A tryptophan near the N terminus of the target, a sensory transduction regulator from Kribbella, marks one edge of the binding site, where alanine, proline and arginine side chains of the starting minibinder gather around it. The site extends across acidic helices and a strand with adjacent glycines. All structures and binding effects described here are inferred by computation, not observed in experiments.

Target sequence: MDKEWGPDPDASEWLPLDITGEALASEEMDRIRALLEPLTAYDGGMLWDSESTTLTVQMTTEDALQQARLLLLVTSPTWLRVLFVQVQYSAEELQELSSRLLEHQTTWTGTTGISGGVDHYTNRLVMLVDRNDPQADILIQAINNLNDPRITLDVYS

Starting binder, 65 residues: MSLFYAELDDGFEVRVPTFFTGRVILDDGAILDVERLSNRVAKARVAYIDRRGRPRRKKAILRLQ

The two are predicted to dock like this:
């Protein structure tokens, strides 16, 4: 079932990026993502560092990293550095976990108030709870009771 | 906590911690799919309920607030 709010209206378009590194990075990331599509099940998400112009390709297995190297063999622009790093969880797995838990949070917490998302930099699902939320203690306890190593709880003020 | 920010063309405001990438679910029910382009800029697809109760989906460029 599509849990996104109705059909994608296609009427929205990206606002123009300028011709700086952001526009070029976006195009290269889209190209590389398309090349890596056969490895989606192993893909931990790409990381982009604009200051070093480095793209980090993350895969859950060494074999997938090797295949990613071969798929990217056709050269990237000379200004782009590509690194390959092994991670523990695929983005698909973390996104499935996020959808199951956060889109149905009242089912396992009894309330609402958790924000969360996949953080590709830490390879975790991050759940945020506002310390000042009247329900904060309930939410924190429920998250801790999941005892899931894929989840990071961040309590903020 | 550093936030990426955008105001959509219908006035809806989006704030998301800068370390999130991929699918983000906010406590107001908005759902985002975020792609970080730099320390200052990200792309996002945003699904939300507007002030009139209509489900909307928009593309946005988020910038460091």
């Amino acid at each position: 079932m599509d849990k996104e709010w109705g059909p994608d209206p296609d009427a929205s378009e990206w606002l123009p990026l300028d011709i700086t590194g952001e526009a070029l990075a976006s195009e290269e990331m889209d190209r590389i993502r398309a090349l890596l599509e056969p490895l989606t099940a192993y893909d931990g998400g790409m990381l982009w560092d604009s200051e070093s112009t480095t793209l980090t390709v993350q895969m859950t297995t060494e074999d997938a990293l090797q295949q990613a190297r071969l798929l990217l063999l056709v050269t990237s622009p000379t200004w782009l550095r590509v690194l390959f790093v092994q991670v523990q969880y695929s983005a698909e797995e973390l996104q499935e976990l996020s959808s199951r838990l956060l889109e149905h949070q009242t089912t396992w917490t009894g309330t609402t108030g958790i924000s969360g998302g996949v953080d590709h930099y830490t390879n975790r699902l991050v759940m945020l709870v506002d310390r000042n939320d009247p329900q904060a203690d309930i939410l924190i306890q429920a998250i801790n009771n999941l005892n899931d190593p894929r989840i990071t709880l961040d309590v903020y003020s | 906590m550093s936030l990426f920010y955008a105001e959509l063309d219908d006035g809806f405001e989006v704030r998301v911690p800068t370390f999130f990438t991929g699918r983000v679910i906010l406590d107001d029910g908005a759902i985002l799919d975020v792609e970080r382009l730099s320390n200052r800029v990200a792309k996002a697809r945003v699904a939300y309920i507007d002030r009139r109760g209509r489900p909307r989906r928009k593309k946005a460029i988020l910038r460091l607030q």

Each round makes one edit to the incumbent, the best design so far.

## Round 1: Asp27

Changing binder aspartate 27 to lysine leaves predicted affinity about the same. This loop residue stays against target Gly113 and gains salt bridges to Asp130 and Asp133. Its backbone hydrogen bond to target Ser115 disappears, as does one between binder Thr21 and target Val118, possibly offsetting the gain. The starting design remains the incumbent.

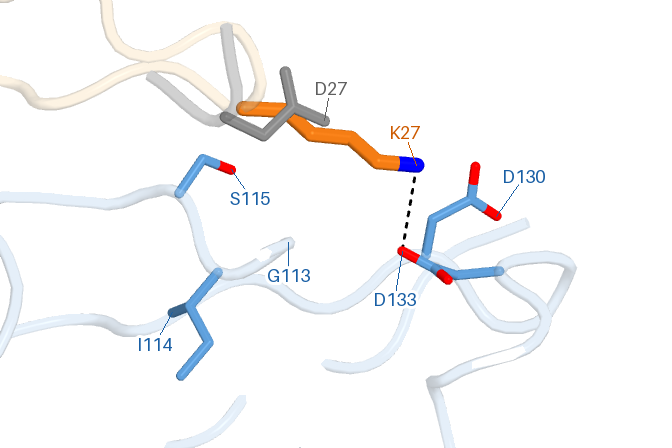
Aspartate 27 (gray) to lysine (orange), with target residues including Gly113, Ser115, Asp130 and Asp133 in blue. The close-ups each come from a single predicted structure, whose polar contacts are dashed; the discussion ignores those that don't recur across predictions.

## Round 2: Leu3

With leucine 3 changed to tryptophan, predicted affinity increases greatly. Leucine, in the binder's first strand, has no steady target contact, whereas the larger indole reaches target Tyr156. Aromatic packing plausibly explains the gain, though binder Arg36 also acquires a hydrogen bond to the backbone of target Trp48. The edit is kept.

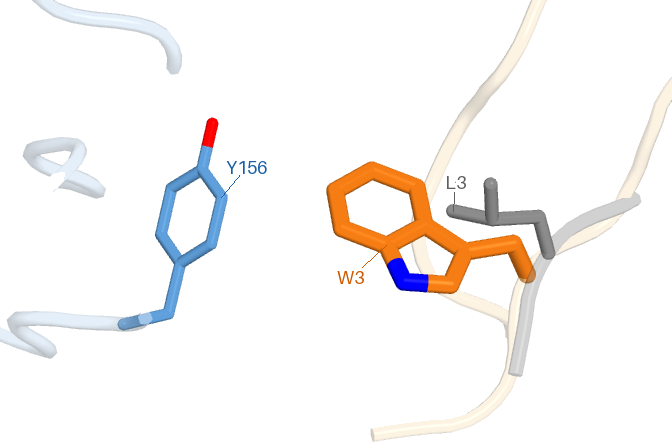
Leucine 3 to tryptophan, beside target Tyr156.

## Round 3: Phe20

The edit of phenylalanine 20 to leucine is computed to be favorable. Both loop residues lie against target Gly116 and Gly117, but leucine trades Val126 and Leu128 for Asp119, while binder Phe19 gains target Tyr121. Glycines leave the strand's backbone exposed, and a smaller hydrophobic group may sit better there. Leu20 joins Trp3 in the incumbent.

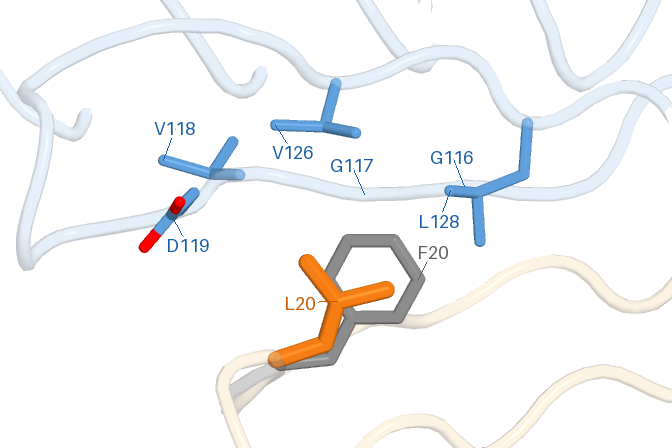
Phenylalanine 20 to leucine, with target Gly116 through Asp119, Val126 and Leu128.

## Round 4: Lys58

Converting lysine 58 to asparagine is computed to be neutral. The lysine, in the binder's sixth strand, only grazes target Asp10, and asparagine makes no lasting contact, so little seems to depend on this charge. The incumbent stands.

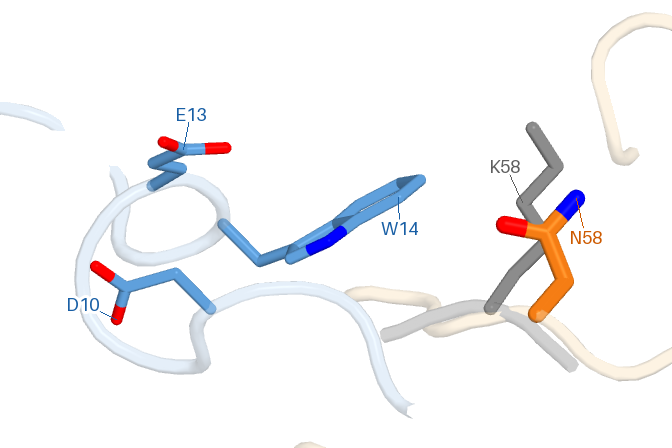
Lysine 58 to asparagine, with target Asp10, Glu13 and Trp14.

## Round 5: Leu20

Predicted affinity decreases sharply on changing leucine 20 to arginine. The variant has no reliable modelled pose, so its contacts are unknown. A long, charged side chain may be hard to accommodate where leucine covers target Gly116 and Gly117, even with Asp119 nearby. Leucine stays.

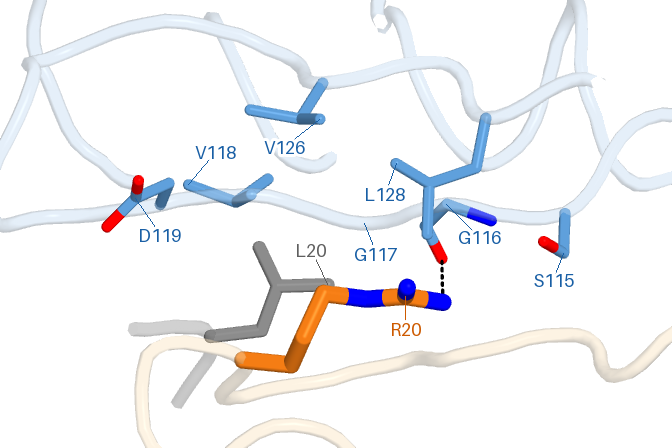
Leucine 20 to arginine, with target Ser115 through Asp119, Val126 and Leu128.

## Round 6: Ile31

Editing isoleucine 31 to methionine makes little difference to predicted binding. This residue in the binder's fourth strand exchanges contact with target Trp5 for contact with Glu103, perhaps an even trade. The edit is not retained.

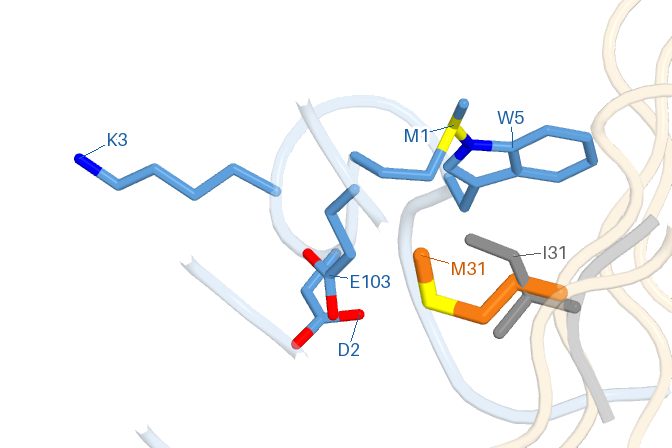
Isoleucine 31 to methionine, with target residues including Trp5 and Glu103.

## Round 7: Ala30

The design with alanine 30 changed to methionine is predicted to bind worse. Neither residue steadily touches the target from the fourth strand, so the cost may be indirect. Binder Phe19 loses target Tyr121 and binder Arg45 loses target Trp14, although binder Asp27 recovers its bond to target Ser115. Alanine remains.

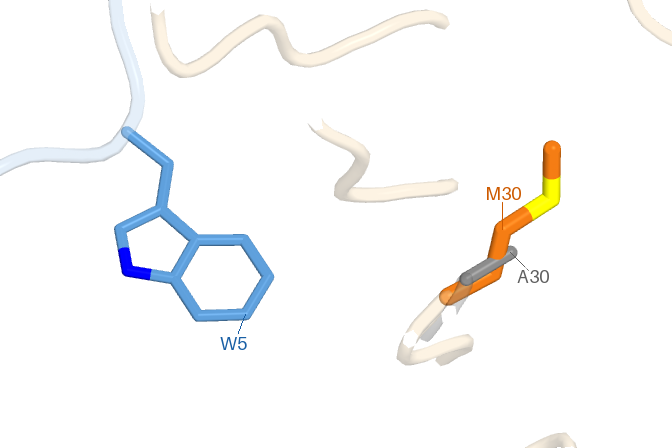
Alanine 30 to methionine, with target Trp5.

## Round 8: Asp27

Predicted affinity holds steady when aspartate 27 changes to phenylalanine. The new residue keeps the contact with target Gly113 and restores the backbone hydrogen bond to Ser115, but its ring offers no charge to pair with the nearby carboxylates. The incumbent is unchanged.

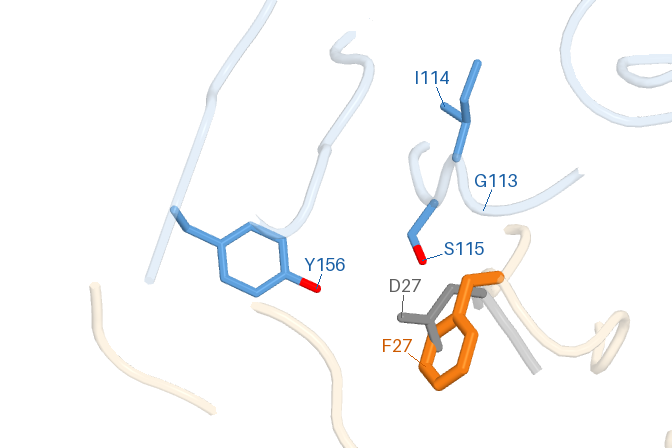
Aspartate 27 to phenylalanine, with target Gly113, Ile114, Ser115 and Tyr156.

## Round 9: Asn39

Changing asparagine 39 to lysine is computed to be unfavorable. In this binder loop, a hydrogen bond to target Glu51 gives way to packing and a salt bridge, while binder Phe19 loses target Tyr121. The ion pair may not repay the cost of desolvating and ordering a flexible lysine. The edit is dropped.

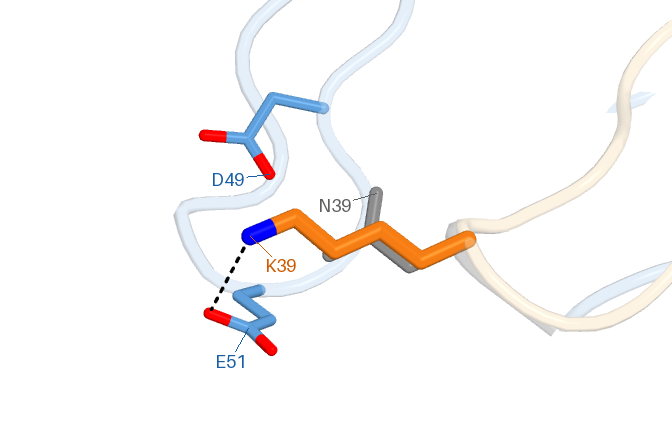
Asparagine 39 to lysine, with target Asp49 and Glu51.

## Round 10: Pro17

After the edit of proline 17 to isoleucine, the design is predicted to bind far worse. Both residues rest on target Leu128, so the contacts do not explain the loss. Proline, which is retained, may shape the binder's second strand as it leads into the loop bearing Phe19 and Leu20.

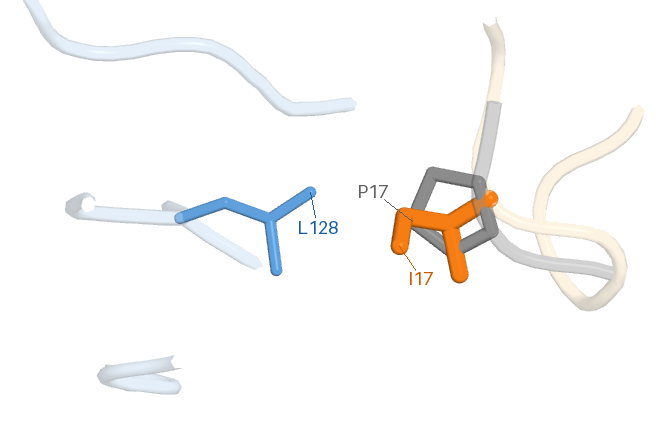
Proline 17 to isoleucine, beside target Leu128.

## Round 11: Asp27

When aspartate 27 changes to lysine in the current incumbent, predicted affinity increases. Lysine keeps target Gly113, lies against Asp133 and forms salt bridges with Asp130 and Asp133. The same edit is neutral in round 1, but the backbone hydrogen bonds lost there are already absent here, which may let charge pairing yield a net benefit. Lys27 is carried forward with Trp3 and Leu20.

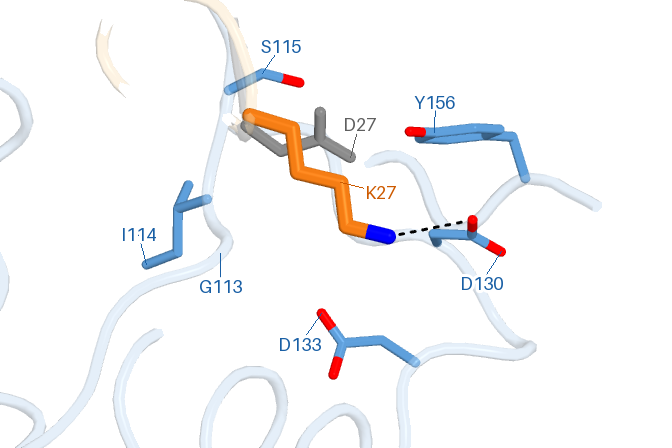
Aspartate 27 to lysine, with target residues including Gly113, Asp130 and Asp133.

## Round 12: Leu20

Converting leucine 20 to threonine is computed to be strongly unfavorable. The binder cannot be placed with confidence, leaving the cause uncertain. Threonine is short and arginine long, but both are polar, suggesting that target Gly116 and Gly117 prefer hydrophobic cover. The incumbent keeps leucine.

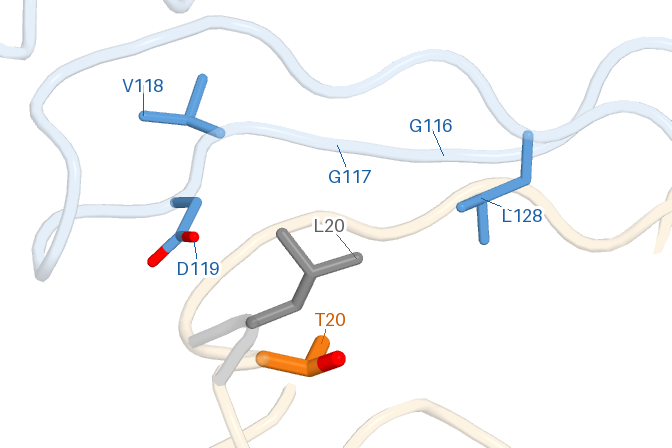
Leucine 20 to threonine, with target Gly116 through Asp119 and Leu128.

## Round 13: Arg57

The edit of arginine 57 to lysine leaves predicted binding essentially unchanged. This sixth-strand residue still meets target Trp5 but gives up its packing and hydrogen bond with Glu4. A salt bridge from binder Lys59 to target Asp8 may compensate. Arginine stays.

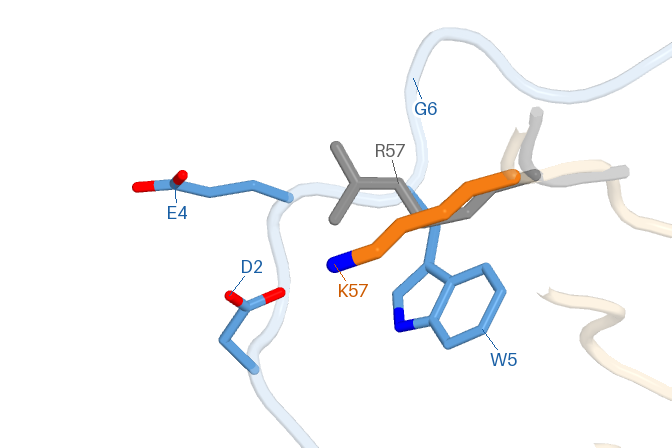
Arginine 57 to lysine, with target Asp2, Glu4, Trp5 and Gly6.

## Round 14: Thr21

With threonine 21 changed to tyrosine, the design is predicted to bind about as well. Threonine merely brushes target Val118 and His120 from its loop, whereas tyrosine rests against His120 and hydrogen bonds to the Met46 backbone. Losses elsewhere, including binder Met1 against target Tyr156, may cancel these gains. The edit is set aside.

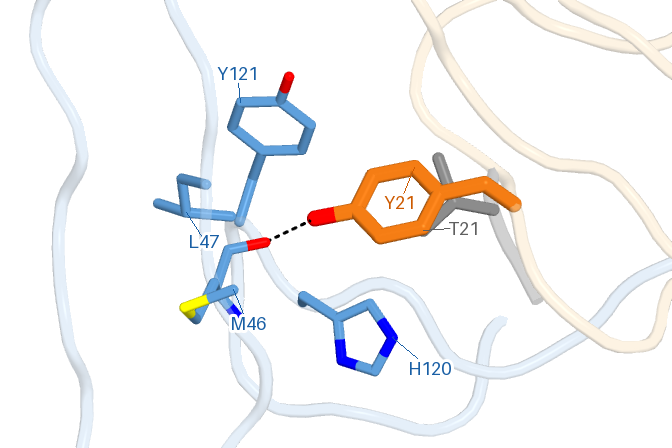
Threonine 21 to tyrosine, with target Met46, Leu47, His120 and Tyr121.

## Round 15: Val41

Editing valine 41 to glycine has no clear effect on predicted affinity. Valine skims target Glu22 and glycine skims Leu17, suggesting that this fifth-strand side chain contributes little. The incumbent holds.

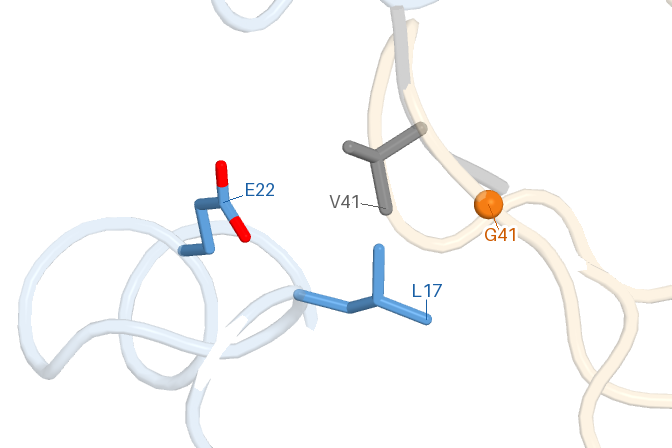
Valine 41 to glycine, with target Leu17 and Glu22.

## Round 16: Leu32

Changing leucine 32 to tyrosine greatly decreases predicted affinity. Both residues make only glancing contact with target Trp5, which does not explain the result. The bulkier ring may disturb the binder around its fourth strand, since binder Lys27 loses its salt bridge to target Asp133 and binder Arg57 its packing against target Glu4. Leucine is retained.

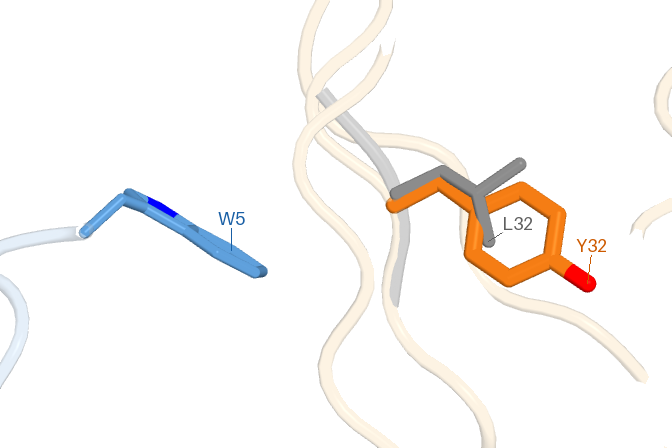
Leucine 32 to tyrosine, with target Trp5.

## Round 17: Lys59

The edit of lysine 59 to leucine is computed to be roughly neutral. Lysine lies against target Pro9 and Trp14 from the sixth strand, while leucine scarcely reaches Gly6 and Glu13, so those lysine contacts appear dispensable. The edit is not adopted.

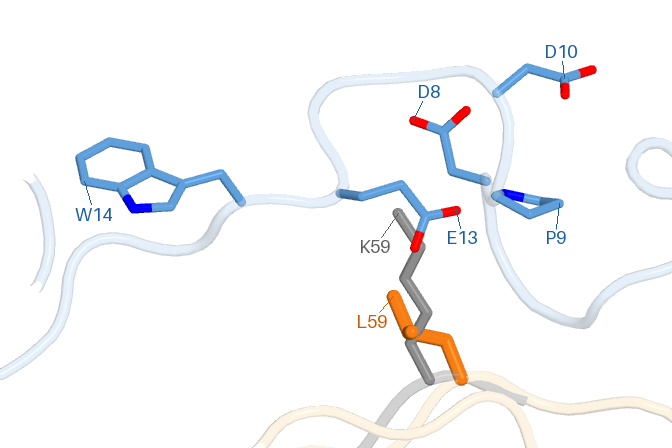
Lysine 59 to leucine, with target residues including Pro9, Glu13 and Trp14.

## The resulting design and the target's preferences

The best design is the incumbent from round 11, which carries Trp3, Leu20 and Lys27. It is predicted to bind far better than the start, and its interface is modelled with confidence.

Final sequence: MSWFYAELDDGFEVRVPTFLTGRVILKDGAILDVERLSNRVAKARVAYIDRRGRPRRKKAILRLQ

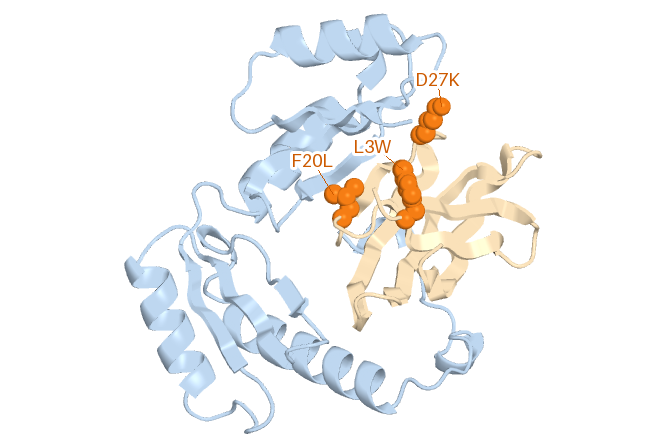
The final complex, with the target pale blue, the binder pale orange and the side chains that differ from the start as orange spheres.

The predictions favor a large aromatic side chain at binder position 3 against target Tyr156, and a medium-sized hydrophobic one at position 20 over target Gly116 and Gly117. With those in place, they favor a positive charge at position 27 beside target Asp130 and Asp133. They also support keeping binder Pro17 against target Leu128 and binder Asn39 near target Glu51.

Other modelled contacts are untested by edits. Binder Ile25 pairs its backbone with target Gly116, binder Phe19 lies against target Asp119, Tyr121 and Val126, and binder Arg23 and Arg45 form salt bridges with target Glu103 and Asp8, respectively.

Binder positions 21, 31, 41, 57, 58 and 59 tolerate the replacements tried, without benefit. The predictions argue most strongly against polar or charged residues at position 20, isoleucine at 17 and tyrosine at 32, and they also disfavor methionine at 30 and lysine at 39, despite the salt bridge that lysine makes.